The target is the cell division protein SepF from Mycoplasmatota. Its binding site combines a helical stretch near the C-terminus with neighbouring strands and loops.

Target sequence: MFGKKRKETKPKTLLTSFDLMQTKTVLSSDELLDLCDVILGGRALLANFERIPVAEANRMLAFLSGAVYALNGQVHQTGPHTFLFAGEKEYLDGTLKQYIEDVK

The starting binder is an antibody Fv: VH: EVQLQQSGPELVKPGASVKVSCKASGYTFTDYAMYWVKQNHGESLEWIAYIFPDLDVAFYNQKFQGKATVTLDKSSSTAFMHLNSLTSEDSAVYYCARGLFQLQFWGQGTLVTVSA VL: QAVVTQESALTTSPGETVTLTCRSSTGAITEFHAVNWVQEKPDHLFSGLIGVTNKRLPGVPARFSGSLTGDKAVLTITGAQTEDEAIYFCALSGNALRVFGGGTKLTVL

Computed backbone of the complex, before any changes:
């Protein structure tokens, strides 16, 4: 299977998981459920937590990581205060993986 | 040392096709996307496509859908771009570059000239 | 269609600090645009300087830095040198944009 050319699995949309990714500078923990809805709705979330207290950010990270876990996804830290959250299906086209590698 | 070595210049007639190669060395070929860029006579740059060698999946700028096809050969660490149905508007220098969000290493460019 | 605008040309002198700017017609440039800065030296010699807004790429001299200021991305060359004479492109690769700027020709006299 590995190294075999992929069959015609082109999506209906021309947009990649990275193109559809929701970006957010988080200003309040009141945004938590809206951010969770992004992930559950099948979009990657790239969120920056620099503007809220660390304890509050850690609670939000724990909650959002739980949603990602339920989707068999992955959470990646992409900067000092920036994290990428996505379900398993969002990693399939390779664009999120390449972004994560490029920010290292 | 990372190197991207592109094939030589092409002089072709309208309606013809060309295939540009980009041979990579000095890094693990399957770890990075290969990015393709068009430069119109020393002017603006336009992205064409990128391809992930480990997935063999390519993505295209809508402007180049049907014009460009990118492929690769993992055994030779070489990426390819095929341009079809050439017109004078396709005359440009074409580059490969390693990566997608950090474009550190570029090929030397391939001049394609379409002349009646 | 998004248009990314850069100064067409700038002139500086060796030792001076020069800033190059990059603006998007779609609004403010943020960290989410994953801005690249690329240098073109004579005879189509391209190399990357900055990736993901402000990350100086390996081997790039410390005088090059990338940042966001107001609504724009900025490349700063602190103590320009004669070998810095080149064309500099910014590229946006995020927040639904994938586009190069028109390039800035930097002359160092």
């Amino acid at each position: 299977m590995f190294g075999k050319k992929r069959k015609e699995t082109k999506p209906k949309t021309l947009l990649t998981s990275f193109d559809l990714m929701q970006t957010k500078t988080v200003l309040s923990s009141d945004e938590l459920l809206d951010l969770c809805d992004v992930i559950l709705g099948g979009r990657a979330l790239l969120a920056n937590f620099e503007r809220i207290p660390v304890a509050e950010a850690n609670r939000m990270l724990a909650f959002l990581s739980g949603a990602v876990y339920a989707l068999n996804g992955q959470v990646h830290q992409t900067g000092p205060h920036t994290f990428l959250f996505a379900g398993e299906k969002e990693y399939l086209d390779g664009t999120l993986k390449q972004y994560i590698e490029d920010v290292k | 040392e990372v190197q991207l070595q592109q094939s030589g210049p092409e002089l072709v007639k309208p309606g013809a096709s060309v295939k540009v190669s980009c041979k990579a060395s000095g890094y693990t070929f399957t770890d990075y996307a290969m990015y393709w860029v068009k430069q119109n006579h020393g002017e603006s740059l336009e992205w064409i496509a990128y391809i992930f060698p480990d997935l063999d999946v390519a993505f295209y700028n809508q402007k180049f859908q049907g014009k460009a096809t990118v492929t690769l050969d993992k055994s030779s660490s070489t990426a390819f771009m095929h341009l079809n149905s050439l017109t004078s508007e396709d005359s440009a220098v074409y580059y490969c570059a390693r990566g997608l969000f950090q474009l550190q290493f570029w090929g030397q460019g391939t001049l394609v000239t379409v002349s009646a | 269609q998004a248009v990314v605008t850069q100064e067409s040309a700038l002139t500086t002198s060796p030792g001076e600090t020069v800033t190059l700017t990059c603006r998007s017609s779609t609004g403010a440039i943020t960290e989410f645009h994953a801005v690249n800065w690329v240098q073109e030296k004579p005879d189509h010699l391209f190399s990357g300087l900055i990736g993901v807004t402000n990350k100086r790429l390996p081997g790039v001299p410390a005088r090059f830095s990338g940042s966001l200021t107001g609504d724009k991305a900025v490349l700063t060359i602190t103590g320009a040198q004669t070998e810095d004479e080149a064309i500099y492109f910014c590229a946006l690769s995020g927040n639904a944009l994938r586009v190069f700027g028109g390039g800035t020709k930097l002359t160092v006299l």

Binder residues carry H: or L: for the heavy or light chain, target residues have no prefix, and numbering is sequential along each chain. All structures and outcomes here are computed, so experiments might show something different.

What does H:Y32G + H:Q102Y do to the starting design? Predicted binding is reduced. H:Tyr32 only grazes Gln98 and Asp102, while H:Gln102 in CDR-H3 rests against Asp102 and hydrogen-bonds to its backbone. The candidate cannot be placed reliably, so the effects of losing one ring and adding another remain unresolved.

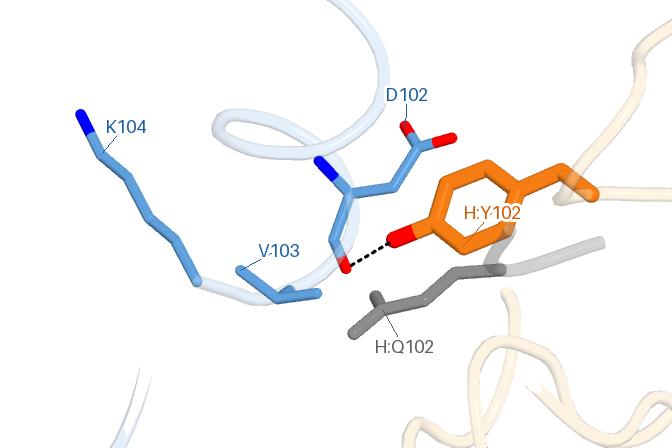
H:Q102Y beside Asp102, Val103 and Lys104, with the old side chain gray, the new one orange and target residues blue. Here and below, any dashes link polar atoms that lie close in one sampled model; some don't hold up in repeat predictions, and the text doesn't count them.

How does H:A33Q + H:F101I fare? It is predicted to impair binding. H:Ala33 touches Gln98 and bonds to it through its own backbone, and H:Phe101 nestles among Phe18, Gln98, Tyr99 and Asp102. No dependable pose emerges, but glutamine may crowd the helix, or isoleucine may fit poorly where a flat ring lay.

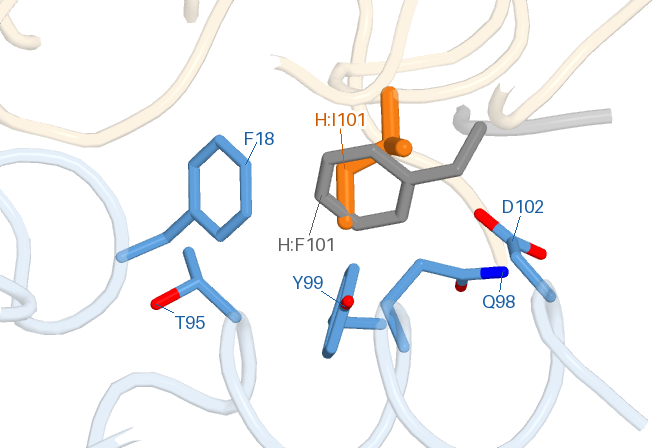
H:F101I among Phe18, Gln98, Tyr99 and Asp102.

What follows from H:L100G + L:G94D? The predicted effect is negative. H:Leu100 lies against Gln98 and makes a backbone hydrogen bond to Asp102, while L:Gly94 skims Phe18. The new arrangement is uncertain, though lost packing and a charge near a nonpolar ring are both plausible costs.

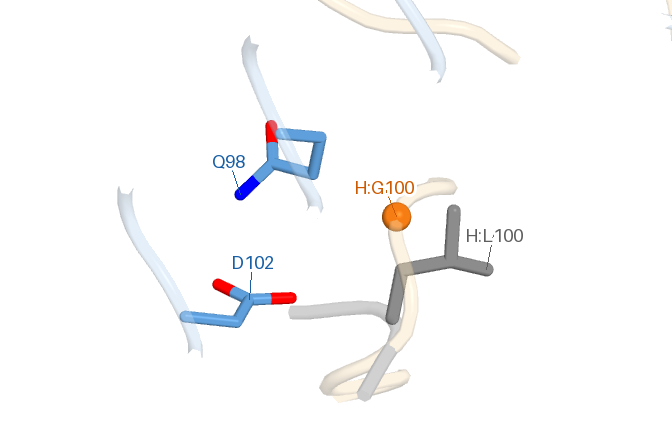
H:L100G next to Gln98 and Asp102.

What about H:F101L alone? This candidate is predicted to bind more weakly, and its placement is unclear. Leucine stays hydrophobic, which suggests that the surface around Phe18 and Tyr99 also calls for the size or flatness of an aromatic ring.

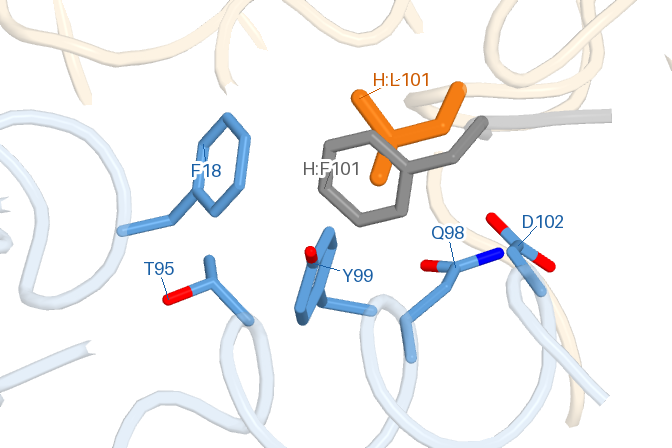
H:F101L facing Phe18, Tyr99 and Asp102.

How does H:Y32K + H:Q102K compare with the start? Predicted binding is greatly improved, and this becomes the running best. H:Lys32 still only grazes Gln98 and Asp102, and H:Lys102 keeps glutamine's contacts with Asp102. Elsewhere, L:Phe32 gains Asn48 and L:Val52 gains Asp102, while L:Lys55 loses its bond to the Val103 backbone. Positive charge near acidic Asp102 may help, although neither lysine shows a salt bridge and neither can be credited alone.

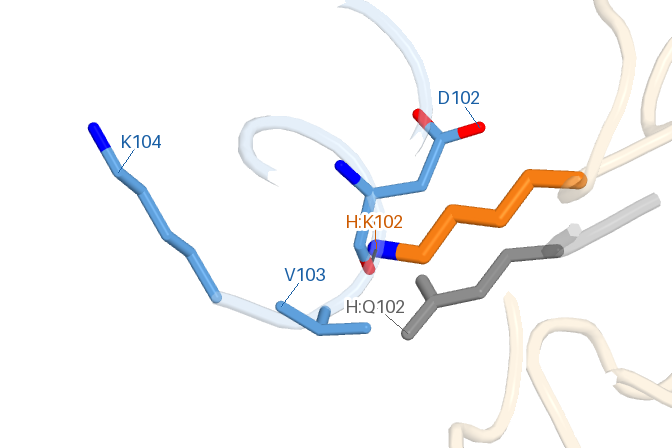
H:Q102K beside Asp102, Val103 and Lys104.

With both lysines carried forward, what does L:E31D + L:F32Y do? It is predicted to diminish binding sharply. In CDR-L1, the shorter L:Asp31 loses glutamate's hydrogen bond to Asn48. L:Phe32 lay against Thr23, Lys24, Leu46 and Asn48; tyrosine keeps Thr23 and Leu46 and hydrogen-bonds to Thr25 and the Lys24 backbone. These new bonds may not repay the loss of Asn48 from both positions.

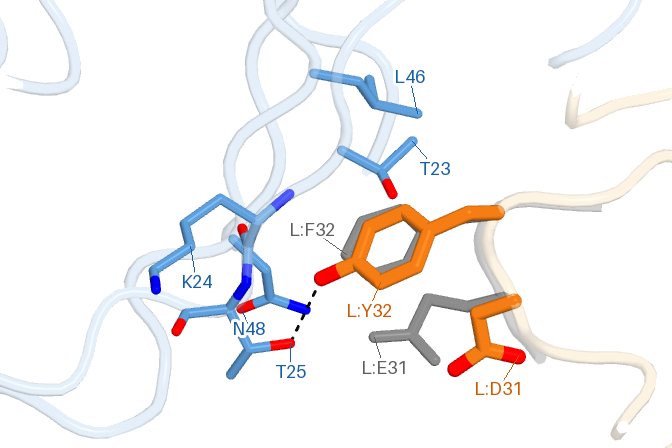
L:E31D + L:F32Y near Thr23, Lys24, Thr25, Leu46 and Asn48.

What is the effect of H:F101M? Predicted binding is much reduced. Methionine retains the contacts with Phe18, Tyr99 and Asp102 but gives up Gln98, and the salt bridge from H:Asp54 to Lys97 disappears. Like leucine, this flexible side chain seems a poor replacement for the broad ring.

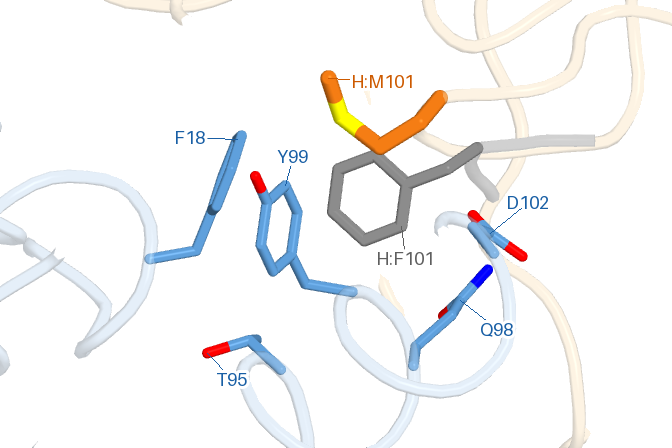
H:F101M among Phe18, Gln98, Tyr99 and Asp102.

How does H:F52H in CDR-H2 perform? It is predicted to bind far more weakly. Phenylalanine covers Gly94, Thr95 and Gln98, whereas histidine finds no lasting contact. Other residues gain packing against Leu15, Thr16 and Thr95, but the bonds from H:Ala33 to Gln98 and H:Asp54 to Lys97 are lost. The smaller, more polar ring probably covers this patch poorly.

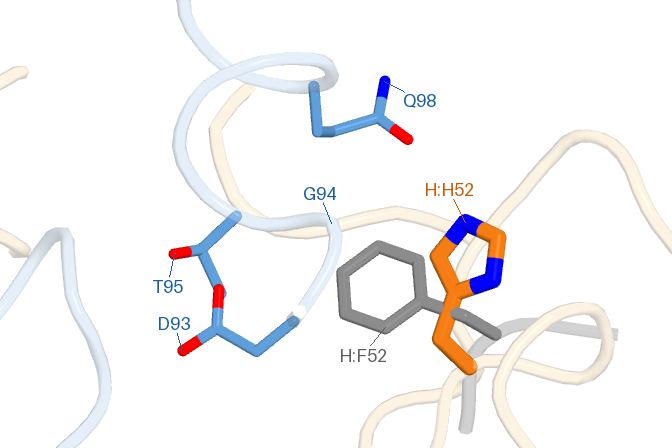
H:F52H beside Asp93, Gly94, Thr95 and Gln98.

And H:A33V + H:F52V? The pair is predicted to impair binding. H:Val33 touches Gln98 without alanine's backbone bond, and H:Val52 leaves the ring's patch, merely brushing Asp93. L:Asn95 gains a hydrogen bond to Thr23, but the Lys97 salt bridge goes. Valine may be too short to span the surface that phenylalanine covered.

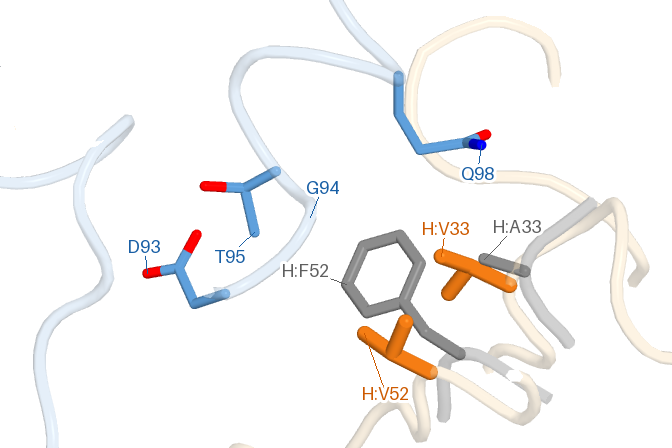
H:A33V + H:F52V near Asp93, Gly94, Thr95 and Gln98.

What comes of H:K102H + L:F32N? The predicted effect is strongly negative. With no trustworthy pose, only chemistry offers reasons: mostly neutral histidine removes a charge near Asp102, and asparagine has little nonpolar surface to offer Leu46 and its neighbours.

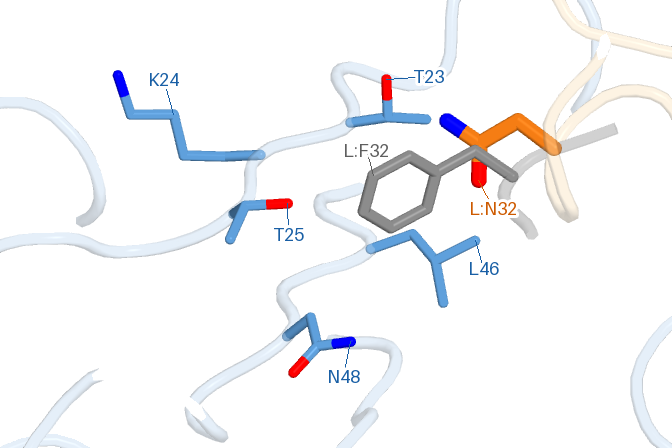
L:F32N near Thr23, Lys24, Leu46 and Asn48, with the candidate laid onto the earlier design's pose.

Where does L:S93R in CDR-L3 lead? Predicted binding is greatly reduced. Arginine, like serine, hardly reaches Phe18, so the local contact explains little. However, H:Ala33 loses its bond to Gln98, H:Asp54 its bridge to Lys97 and L:Phe32 its contact with Asn48, suggesting that the bulky side chain disturbs the wider fit.

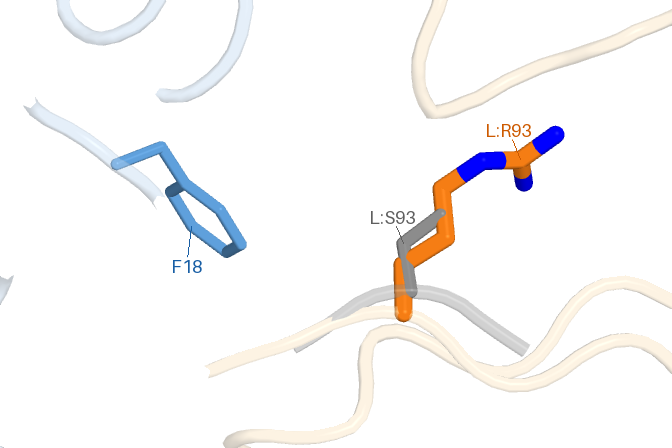
L:S93R next to Phe18.

What happens with H:K32Y + L:F32Y? It is predicted to diminish binding severely. One substitution restores the original tyrosine near Asp102, and the other adds a hydroxyl to the ring facing the target's strands. The modelled complex is too uncertain to show which matters, although both candidates carrying L:Tyr32 fare poorly.

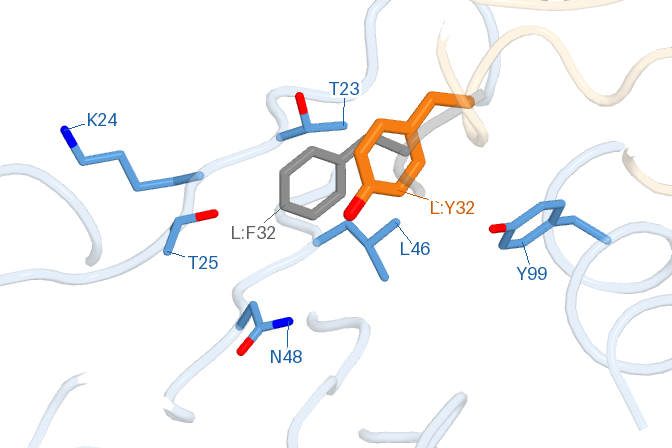
L:F32Y among Thr23, Lys24, Leu46, Asn48 and Tyr99.

How does the running best respond to H:F101M + L:K55D? Predicted binding is again much reduced, and no reliable pose is found. H:F101M is already costly alone. L:Lys55 lightly touches Val103 and Lys104, and whether reversing its charge adds harm cannot be told.

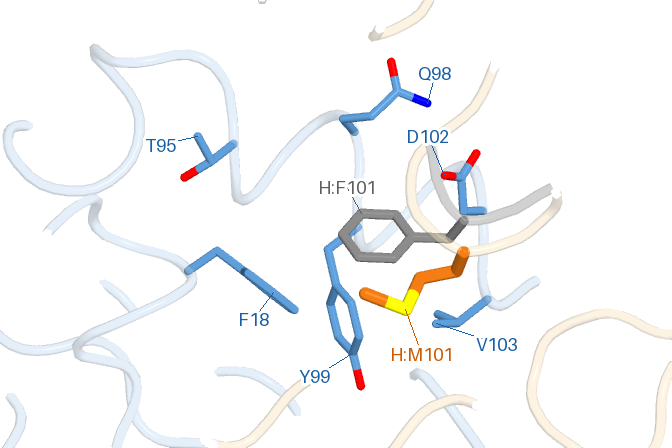
H:F101M near Phe18, Tyr99, Asp102 and Val103.

What does H:K102R bring? It is predicted to impair binding greatly. Arginine keeps lysine's contacts with Asp102 and adds a hydrogen bond to the Lys104 backbone. L:Glu31 gains a bond to Thr82 and L:Asn95 one to Thr23, while L:Phe32 loses Asn48. The contacts do not readily explain so large a drop.

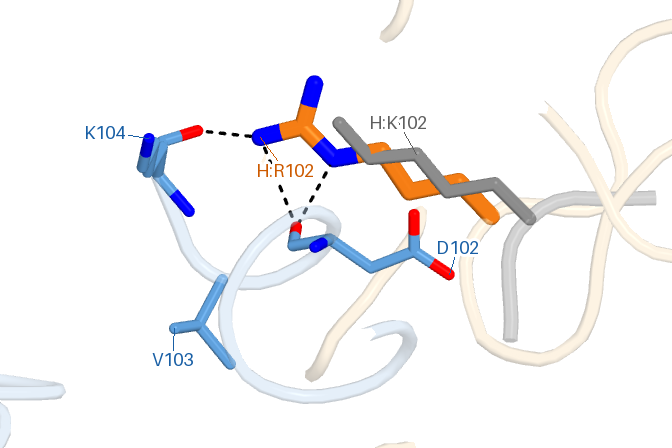
H:K102R beside Asp102, Val103 and Lys104.

How does H:F59M + L:F32E turn out? It is predicted to bind much more weakly. H:Phe59 lay against Thr16 and Asp93, but methionine only skims Thr16, and L:Glu32 keeps just Thr23. The binder shifts, bringing H:Lys32 into a salt bridge with Asp102 and L:Ala34 against Phe18, while L:Glu31 loses Asn48. The lost aromatic packing probably outweighs those gains.

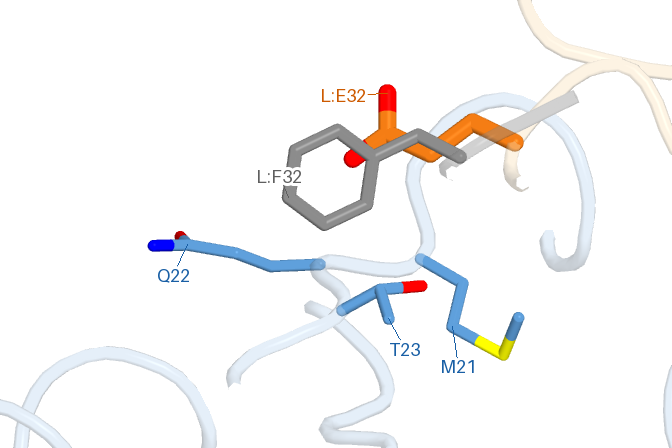
L:F32E near Met21, Gln22 and Thr23, with the old binder laid onto the new pose.

What does L:E31I do? It is predicted to boost binding and becomes the running best. Glutamate's hydrogen bond to Asn48 gives way to packing against the same residue. Isoleucine may preserve contact without the cost of drawing a charge out of water, whereas the aspartate tried earlier keeps the charge and loses the contact.

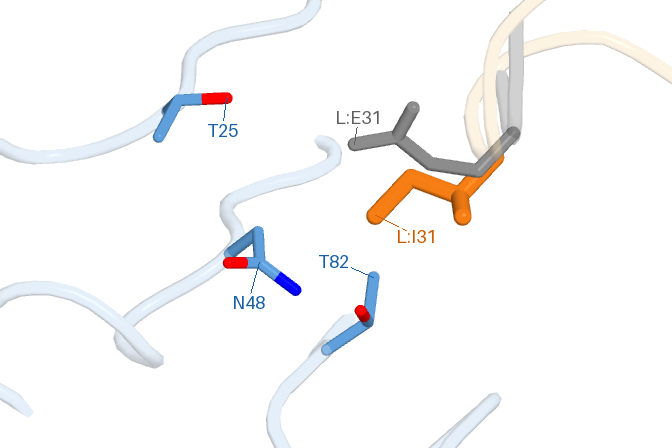
L:E31I beside Thr25, Asn48 and Thr82.

The best design overall carries H:Y32K + H:Q102K + L:E31I and is predicted to bind far more tightly than the start: VH: EVQLQQSGPELVKPGASVKVSCKASGYTFTDKAMYWVKQNHGESLEWIAYIFPDLDVAFYNQKFQGKATVTLDKSSSTAFMHLNSLTSEDSAVYYCARGLFKLQFWGQGTLVTVSA VL: QAVVTQESALTTSPGETVTLTCRSSTGAITIFHAVNWVQEKPDHLFSGLIGVTNKRLPGVPARFSGSLTGDKAVLTITGAQTEDEAIYFCALSGNALRVFGGGTKLTVL

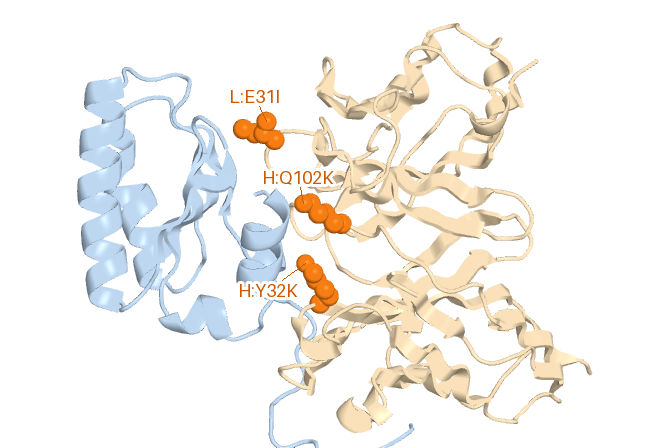
The whole final complex, with the target pale blue, the binder pale orange and side chains that differ from the start as orange spheres.

Against SepF, the predictions favor an interface built on phenylalanines. H:Phe101 sits by Phe18 and Tyr99, and H:Phe52 covers Gly94, Thr95 and Gln98; single substitutions support keeping both. L:Phe32 on the strands and H:Phe59 by Thr16 and Asp93 also appear worth keeping, as does H:Leu100 on Gln98, though that evidence comes from paired substitutions.

Around this core, the predictions favor H:Lys32 and H:Lys102 together near Asp102, and nonpolar L:Ile31 against Asn48. They disfavor smaller or more polar replacements for the rings, and arginine in place of H:Lys102 or L:Ser93. Extra hydrogen bonds alone are a poor guide, since several candidates gain them while losing both packing and predicted binding strength.